# Mutating a nanobody against a BLUF domain-containing protein

The target was a BLUF domain-containing protein: MHHIIYLSWTTGPFTDKELQQLLTCSRQRNTELAVTGILLYGNEQFLQVLEGEEEVVQGVYARIRRDARHCNVLTFANKAIGQRTFTDWAMAFQPVSSQQLEKVVGYLGAPNAPVNTAGLSYNDMHLFDLLRSFVLP

The starting binder was a nanobody, numbered sequentially rather than by an antibody scheme: QVQLVESGGGLVQAGGSLRLSCAASGSISSILGMGWYRQAPGKQRELVAAININGNIDYADSVKGRFTLSRDNAKNTVYLQMNSLKPEDTAVYYCNVASLRPYWGQGTQVTVSS

Predicted starting complex, target first:
């Protein structure tokens, strides 16, 4: 099991219609490839967690990085993990405010720490607690 | 707010080497990453190499093993060592500093002749 966490800046704002089309296509692909994760959008930025088998997740990420709808893509994690966090979600989605995105980005900028047996650092666990709060009651 | 000073571009023969540098100055608050993108005429801007605040470095597949990105945190400067240059590496190379907003340099031309 492997995850990639990245932040990107879009080349322009997405409309609600464009986001829905992106989500529909991504969810179909992710279901077929056994990929799970979450996507945040706000302030012309995407933050995404992708979970799945390593070669599959790397291939999906390579396609994302070639997409002309990003002007900049920055990888924050690309490592083995023990288990999925977003098991029931081909792609969870949450629109976020600039303030919410600032909170998430704060965990991305923290120094690397040793990982636990599940392959998650202390910062990963805090980040995922926050991400879960956006999509779970 | 943020100023980026790029240097080190130029003309070089295939198989040669160049070293690019980019120094960031000004109101630098939350830098998440620094790196280099390139754009050839008629093509889209693409990643060459980027380093995040945690020290993770991403390279484009086309440059792995030939280019090396390094960072001097004390000077907020990144360096791109480009070895074994090929004609397809010809492009304008842009420094990028990523925060909540991206900042871009003016670009420096790299031309690799055969």
């Amino acid at each position: 099991m492997h995850h990639i966490i990245y932040l990107s800046w879009t080349t322009g704002p997405f409309t609600d219609k464009e986001l829905q089309q992106l989500l529909t296509c991504s969810r179909q692909r992710n279901t077929e490839l056994a990929v799970t994760g979450i996507l945040l959008y706000g302030n012309e930025q995407f933050l995404q967690v992708l979970e799945g088998e390593e070669e599959v997740v790397q291939g999906v990420y390579a396609r994302i990085r070639r997409d002309a709808r990003h002007c900049n893509v920055l990888t924050f994690a690309n490592k083995a993990i023990g288990q999925r966090t977003f098991t029931d979600w081909a792609m969870a989605f949450q629109p976020v405010s600039s303030q919410q995105l600032e909170k998430v980005v704060g965990y991305l900028g923290a120094p690397n720490a040793p990982v636990n047996t599940a392959g998650l650092s202390y910062n990963d666990m805090h980040l995922f607690d926050l991400l879960r709060s956006f999509v779970l009651p | 707010q943020v100023q980026l000073v790029e240097s080190g571009g130029g003309l070089v023969q295939a198989g040669g080497s160049l070293r690019l540098s980019c120094a960031a100055s000004g109101s630098i608050s939350s830098i998440l990453g620094m790196g280099w993108y390139r754009q050839a005429p008629g093509k889209q801007r693409e990643l060459v190499a980027a380093i995040n605040i945690n020290g993770n470095i991403d390279y484009a597949d086309s440059v792995k093993g030939r280019f090396t990105l390094s960072r001097d945190n004390a000077k907020n400067t990144v360096y791109l060592q480009m070895n074994s240059l090929k004609p397809e590496d010809t492009a304008v190379y842009y420094c990028n500093v990523a925060s909540l907003r991206p900042y871009w340099g003016q670009g420096t031309q790299v031309t690799v002749s055969s």

All structures and effects on binding were predicted by computation, not measured.

## Trial 1: I53Y/P102Y

Tyrosine replaced the binder's I53 in CDR2, which rested against target G109, and P102 in CDR3, which lay on target W9. The prediction for I53Y/P102Y was greatly impaired binding.

No reliable binding pose emerged. Either ring may have been too bulky, but their effects could not be separated. The starting design remained the template, meaning the best design so far and the basis for the next trial.

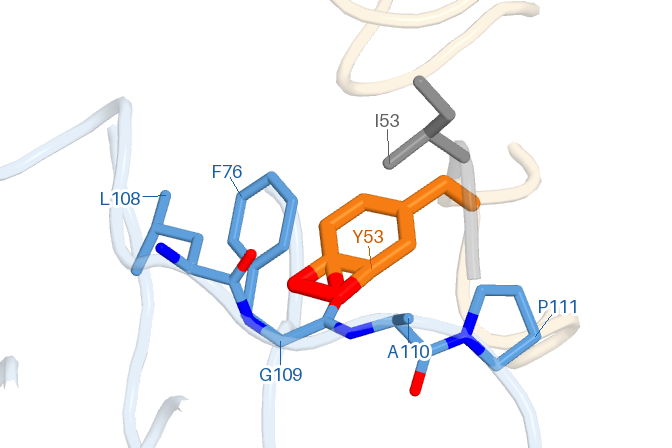
I53Y near target L108, G109 and A110, with the old side chain gray, the new one orange and target residues blue. The close-ups each come from a single predicted structure, whose polar contacts are dashed; a bond that most other predictions lack is treated as absent in the text.

## Trial 2: P102F

The binder's P102, beside target W9, was changed on its own to phenylalanine. The mutant was classed as strongly affinity-reducing in the prediction.

It could not be placed on the target with confidence. Although aromatic rings often stack well on tryptophan, proline's compactness or its restraint of the CDR3 backbone probably mattered more here.

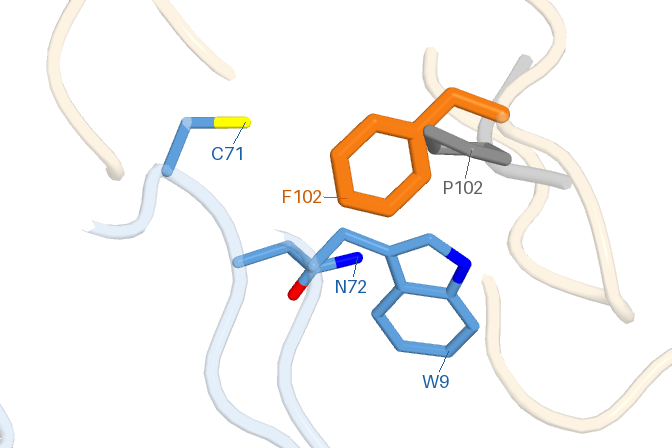
P102F with target W9, C71 and N72.

## Trial 3: S99A

Alanine replaced S99 in CDR3, which only grazed target W9 and Q45. Introducing S99A kept the predicted affinity about the same, and the mutation was not adopted.

The backbone of A99 formed hydrogen bonds to both of those target residues, without a clear benefit. The serine hydroxyl appeared dispensable.

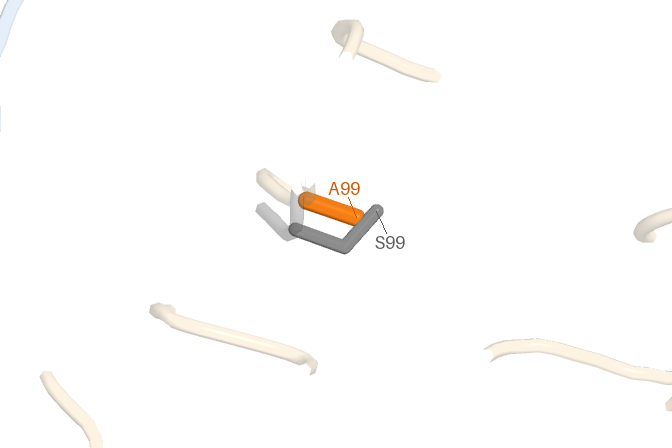
S99A, with no target residue close enough to be drawn.

## Trial 4: P102R

The binder's P102, packed against target W9, became a long, positively charged arginine. Following P102R, predicted binding was reduced.

The pose was too uncertain to assign contacts. With both an aromatic and a charged replacement disfavored, the likely common cause was the loss of proline's small, rigid ring.

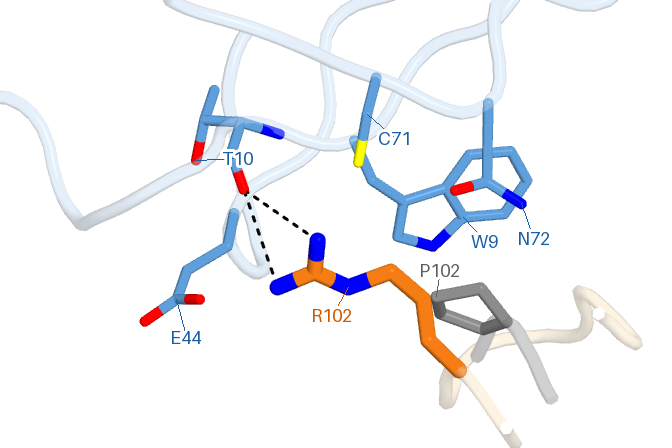
P102R with target W9, E44, C71 and N72.

## Trial 5: L32Y

Tyrosine replaced L32 in CDR1, which made a hydrophobic contact with target V105. The computed result was essentially unaltered binding, so the template kept leucine.

Y32 retained V105 and also reached target L7 and W9. Binder Y37 and D58 gained hydrogen bonds to the backbone of target N72 and T75, respectively, while binder L100 lost its backbone hydrogen bond to target Q45. These changes may have offset one another.

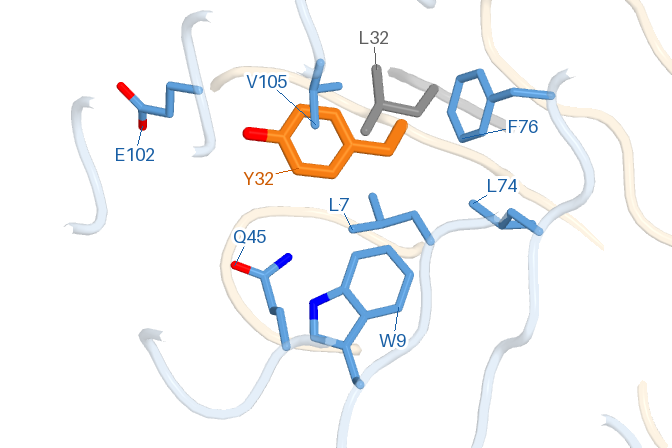
L32Y with target L7, W9 and V105.

## Trial 6: D58V/R101S

Valine replaced D58 in CDR2, which lay against target R65 and hydrogen-bonded to T75. Serine replaced R101 in CDR3, which only brushed target W9. The prediction classed this mutant as severely affinity-reducing.

No dependable pose was found. Valine can neither form aspartate's side-chain hydrogen bond nor complement arginine's charge, making D58V a plausible cause, but neither mutation was tested alone.

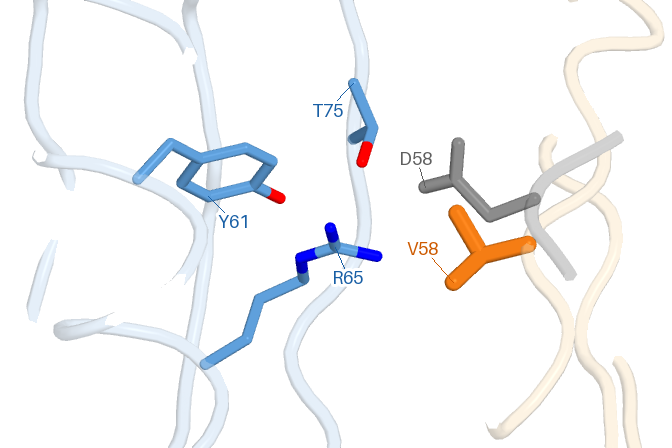
D58V with target Y61, R65 and T75.

## Trial 7: S99A/L100K

In CDR3, S99, lightly touching target W9 and Q45, became alanine, and L100 became lysine. The leucine had contacted target E102 and V105, with a hydrogen bond from its backbone to Q45. Introducing the pair raised the predicted affinity, and this design became the template.

A99 and K100 both hydrogen-bonded through their backbones to target W9, and binder P102 gained contact with target C71. The leucine's former contacts disappeared. Since S99A alone had been neutral, the gain seemed to require L100K, by itself or with the alanine. It may have reflected a better-seated loop, as lysine formed no salt bridge.

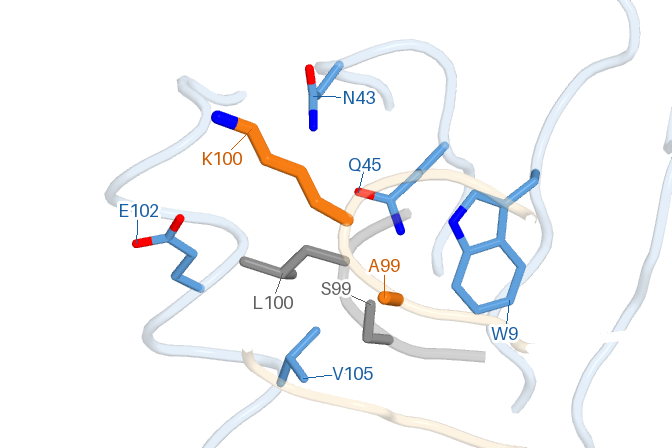
S99A/L100K with target W9, Q45, E102 and V105.

## Trial 8: N96Y

Tyrosine replaced N96 in CDR3, which hydrogen-bonded to target N72. Modelling of N96Y indicated impaired binding.

Y96 lay against N72 without that hydrogen bond. The template's salt bridge from binder D58 to target R65 was also lost, as was the contact of binder P102 with target C71. A new hydrogen bond from binder Y37 to the N72 backbone apparently could not compensate for exchanging a small polar partner for a bulky one.

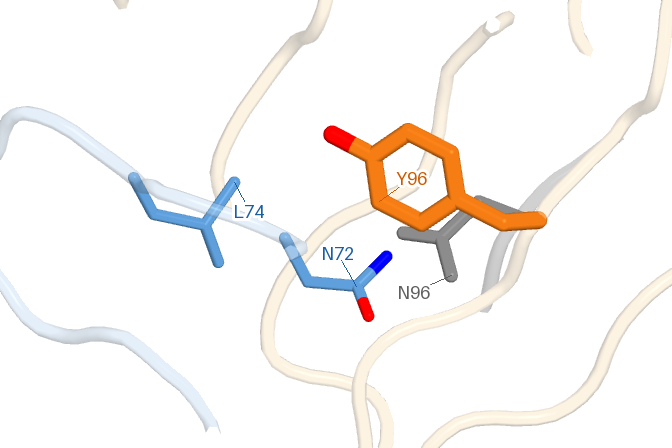
N96Y with target N72 and L74.

## Trial 9: L32E/N52E

Glutamate replaced both L32 in CDR1 and N52 in CDR2. In the template, L32 touched target W9 and V105, while N52 touched target F76 and hydrogen-bonded to the T75 backbone. Following L32E/N52E, predicted binding was sharply reduced.

The complex had no trustworthy pose. Burying negative charges against largely nonpolar surface was probably costly, although the share of each mutation was unknown.

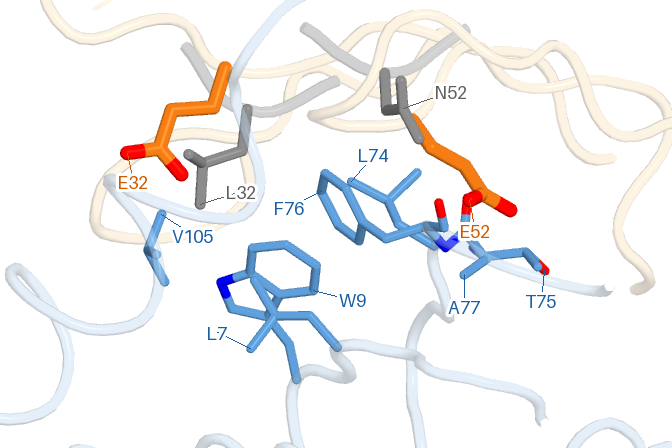
L32E/N52E laid onto the earlier design's pose, with target W9, T75, F76 and V105.

## Trial 10: N96K

The binder's N96, the hydrogen-bond partner of target N72, became lysine. The computed classification was strongly affinity-reducing.

The binder's placement was too uncertain to reveal new contacts. Together with N96Y, this suggested that the site favored a short, neutral amide, able both to donate and to accept hydrogen bonds.

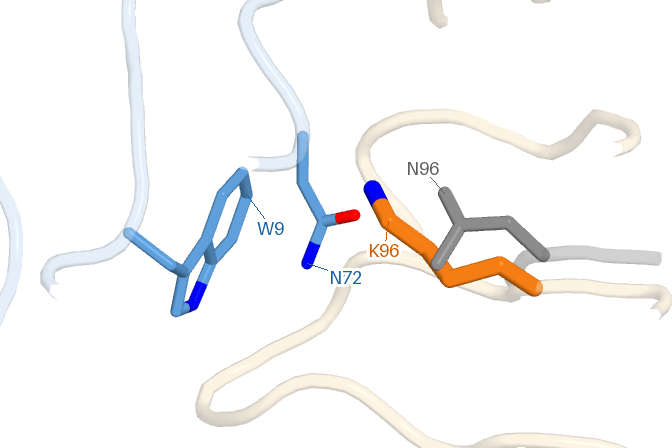
N96K with target W9 and N72.

## Trial 11: N54K/A98P

Lysine replaced N54 in CDR2, which hydrogen-bonded to the backbone of target L108. Proline replaced A98 in CDR3, which sat against target W9 and L74. Introducing the pair lowered the predicted affinity.

Locally, contacts grew. K54 touched target F76 and L108 and hydrogen-bonded to the G106 and L108 backbones, P98 added target N72, and binder K100 reached target E44. However, binder L32 lost target V105, and framework Y37 lost both its contact with target N72 and its hydrogen bond to the V73 backbone. One or both mutations may have shifted the binder away from more valuable interactions.

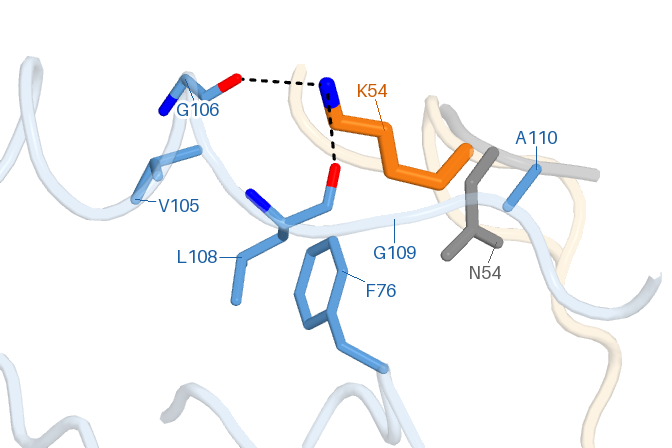
N54K with target F76, G106 and L108.

## Trial 12: A98W/P102L

The binder's A98, against target W9 and L74, became tryptophan, and its P102, against target W9 and C71, became leucine. The prediction showed greatly impaired binding.

No convincing pose was obtained. Every earlier replacement of P102 had fared poorly, so losing proline might have sufficed, and the trial said little about tryptophan at position 98.

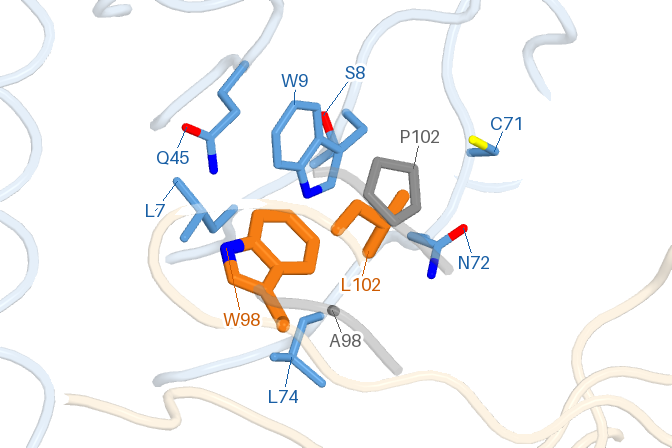
A98W/P102L with target W9, C71 and L74.

## Trial 13: A98F

Phenylalanine replaced the binder's A98, whose small side chain met target W9 and L74. The mutant was predicted to be affinity-enhancing and became the template.

F98 kept both contacts and extended to target L7, S8 and N72, while framework W104 gained target C71. The ring probably covered a largely hydrophobic patch that alanine had left underfilled. This apparently outweighed the loss of binder L32's contact with target W9 and binder N56's hydrogen bond to the backbone of target T75.

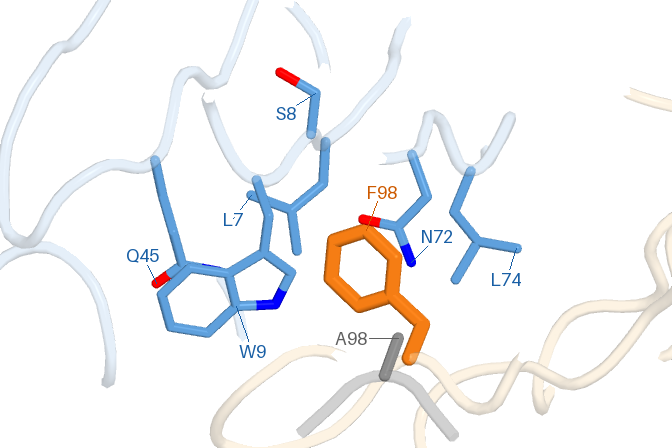
A98F with target L7, S8, W9, N72 and L74.

## Trial 14: L32Q

The binder's L32, resting on target V105, became glutamine. Following L32Q, modelled binding was reduced.

Q32 only skimmed target L74, F76 and V105. Since tyrosine had been tolerated in an earlier template, this position seemed to need a substantial nonpolar surface, which glutamine lacks.

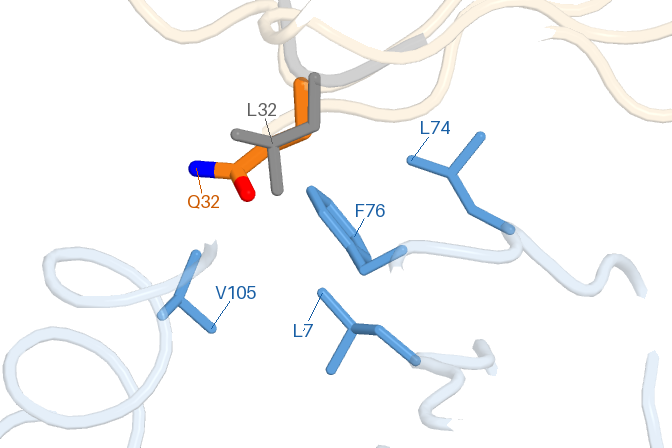
L32Q with target L74, F76 and V105.

## Trial 15: N56D

Aspartate replaced N56 in CDR2, which made only marginal contact with target T75. Introducing N56D raised the predicted affinity, and the mutation was kept.

D56 merely grazed target F76, so direct contacts did not explain the improvement.

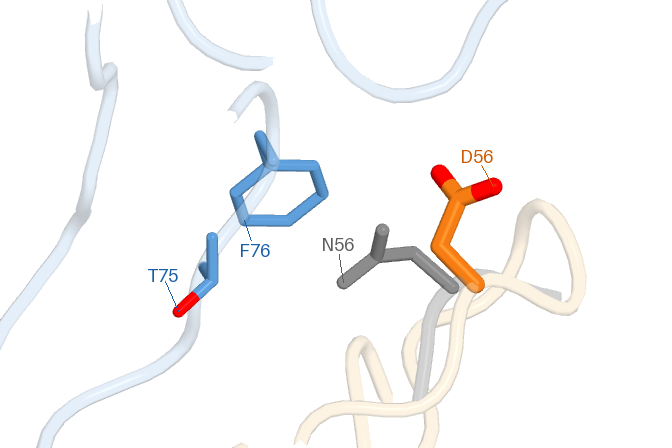
N56D with target T75 and F76.

## The final design: N56D/A98F/S99A/L100K

The best design overall combined the mutations from trials 7, 13 and 15. Its predicted binding was far better than that of the starting nanobody, although confidence in the modelled interface was moderate.

Its sequence was: QVQLVESGGGLVQAGGSLRLSCAASGSISSILGMGWYRQAPGKQRELVAAININGDIDYADSVKGRFTLSRDNAKNTVYLQMNSLKPEDTAVYYCNVFAKRPYWGQGTQVTVSS

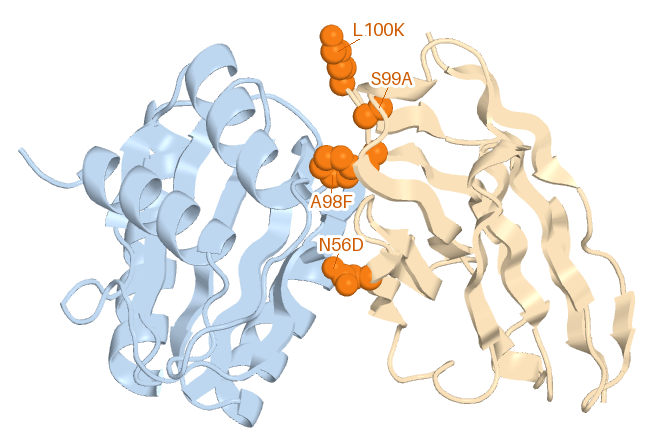
The whole final complex, with the target pale blue, the binder pale orange and side chains that differ from the start as orange spheres.

## What this target wanted from a binder

The predictions favored a CDR3 fitted around target W9: phenylalanine at binder position 98 covering target L7, W9 and L74, a backbone hydrogen bond from A99 with K100 alongside, and proline at 102. In CDR1, they favored leucine at 32 against target V105 and tolerated tyrosine.

Along the target strand from C71 to F76, the favored design used short polar side chains. Binder N96 bonded to target N72, binder N52 to the T75 backbone, and binder D58 to T75 and, through a salt bridge, to R65 in a nearby helix. Aspartate was preferred to asparagine at binder position 56, for unclear reasons. Framework Y37, L47 and W104, never mutated, also contacted the target, and binder I53 and N54 met target G109 and L108.

The predictions disfavored replacing binder P102, putting long or bulky residues at 96, and putting glutamine at 32. Mutations at 52, 53, 54, 58 and 101 appeared only in unfavorable pairs, so the evidence against each was weaker. Added contacts were no guarantee of better predicted binding, particularly when existing hydrogen bonds were lost.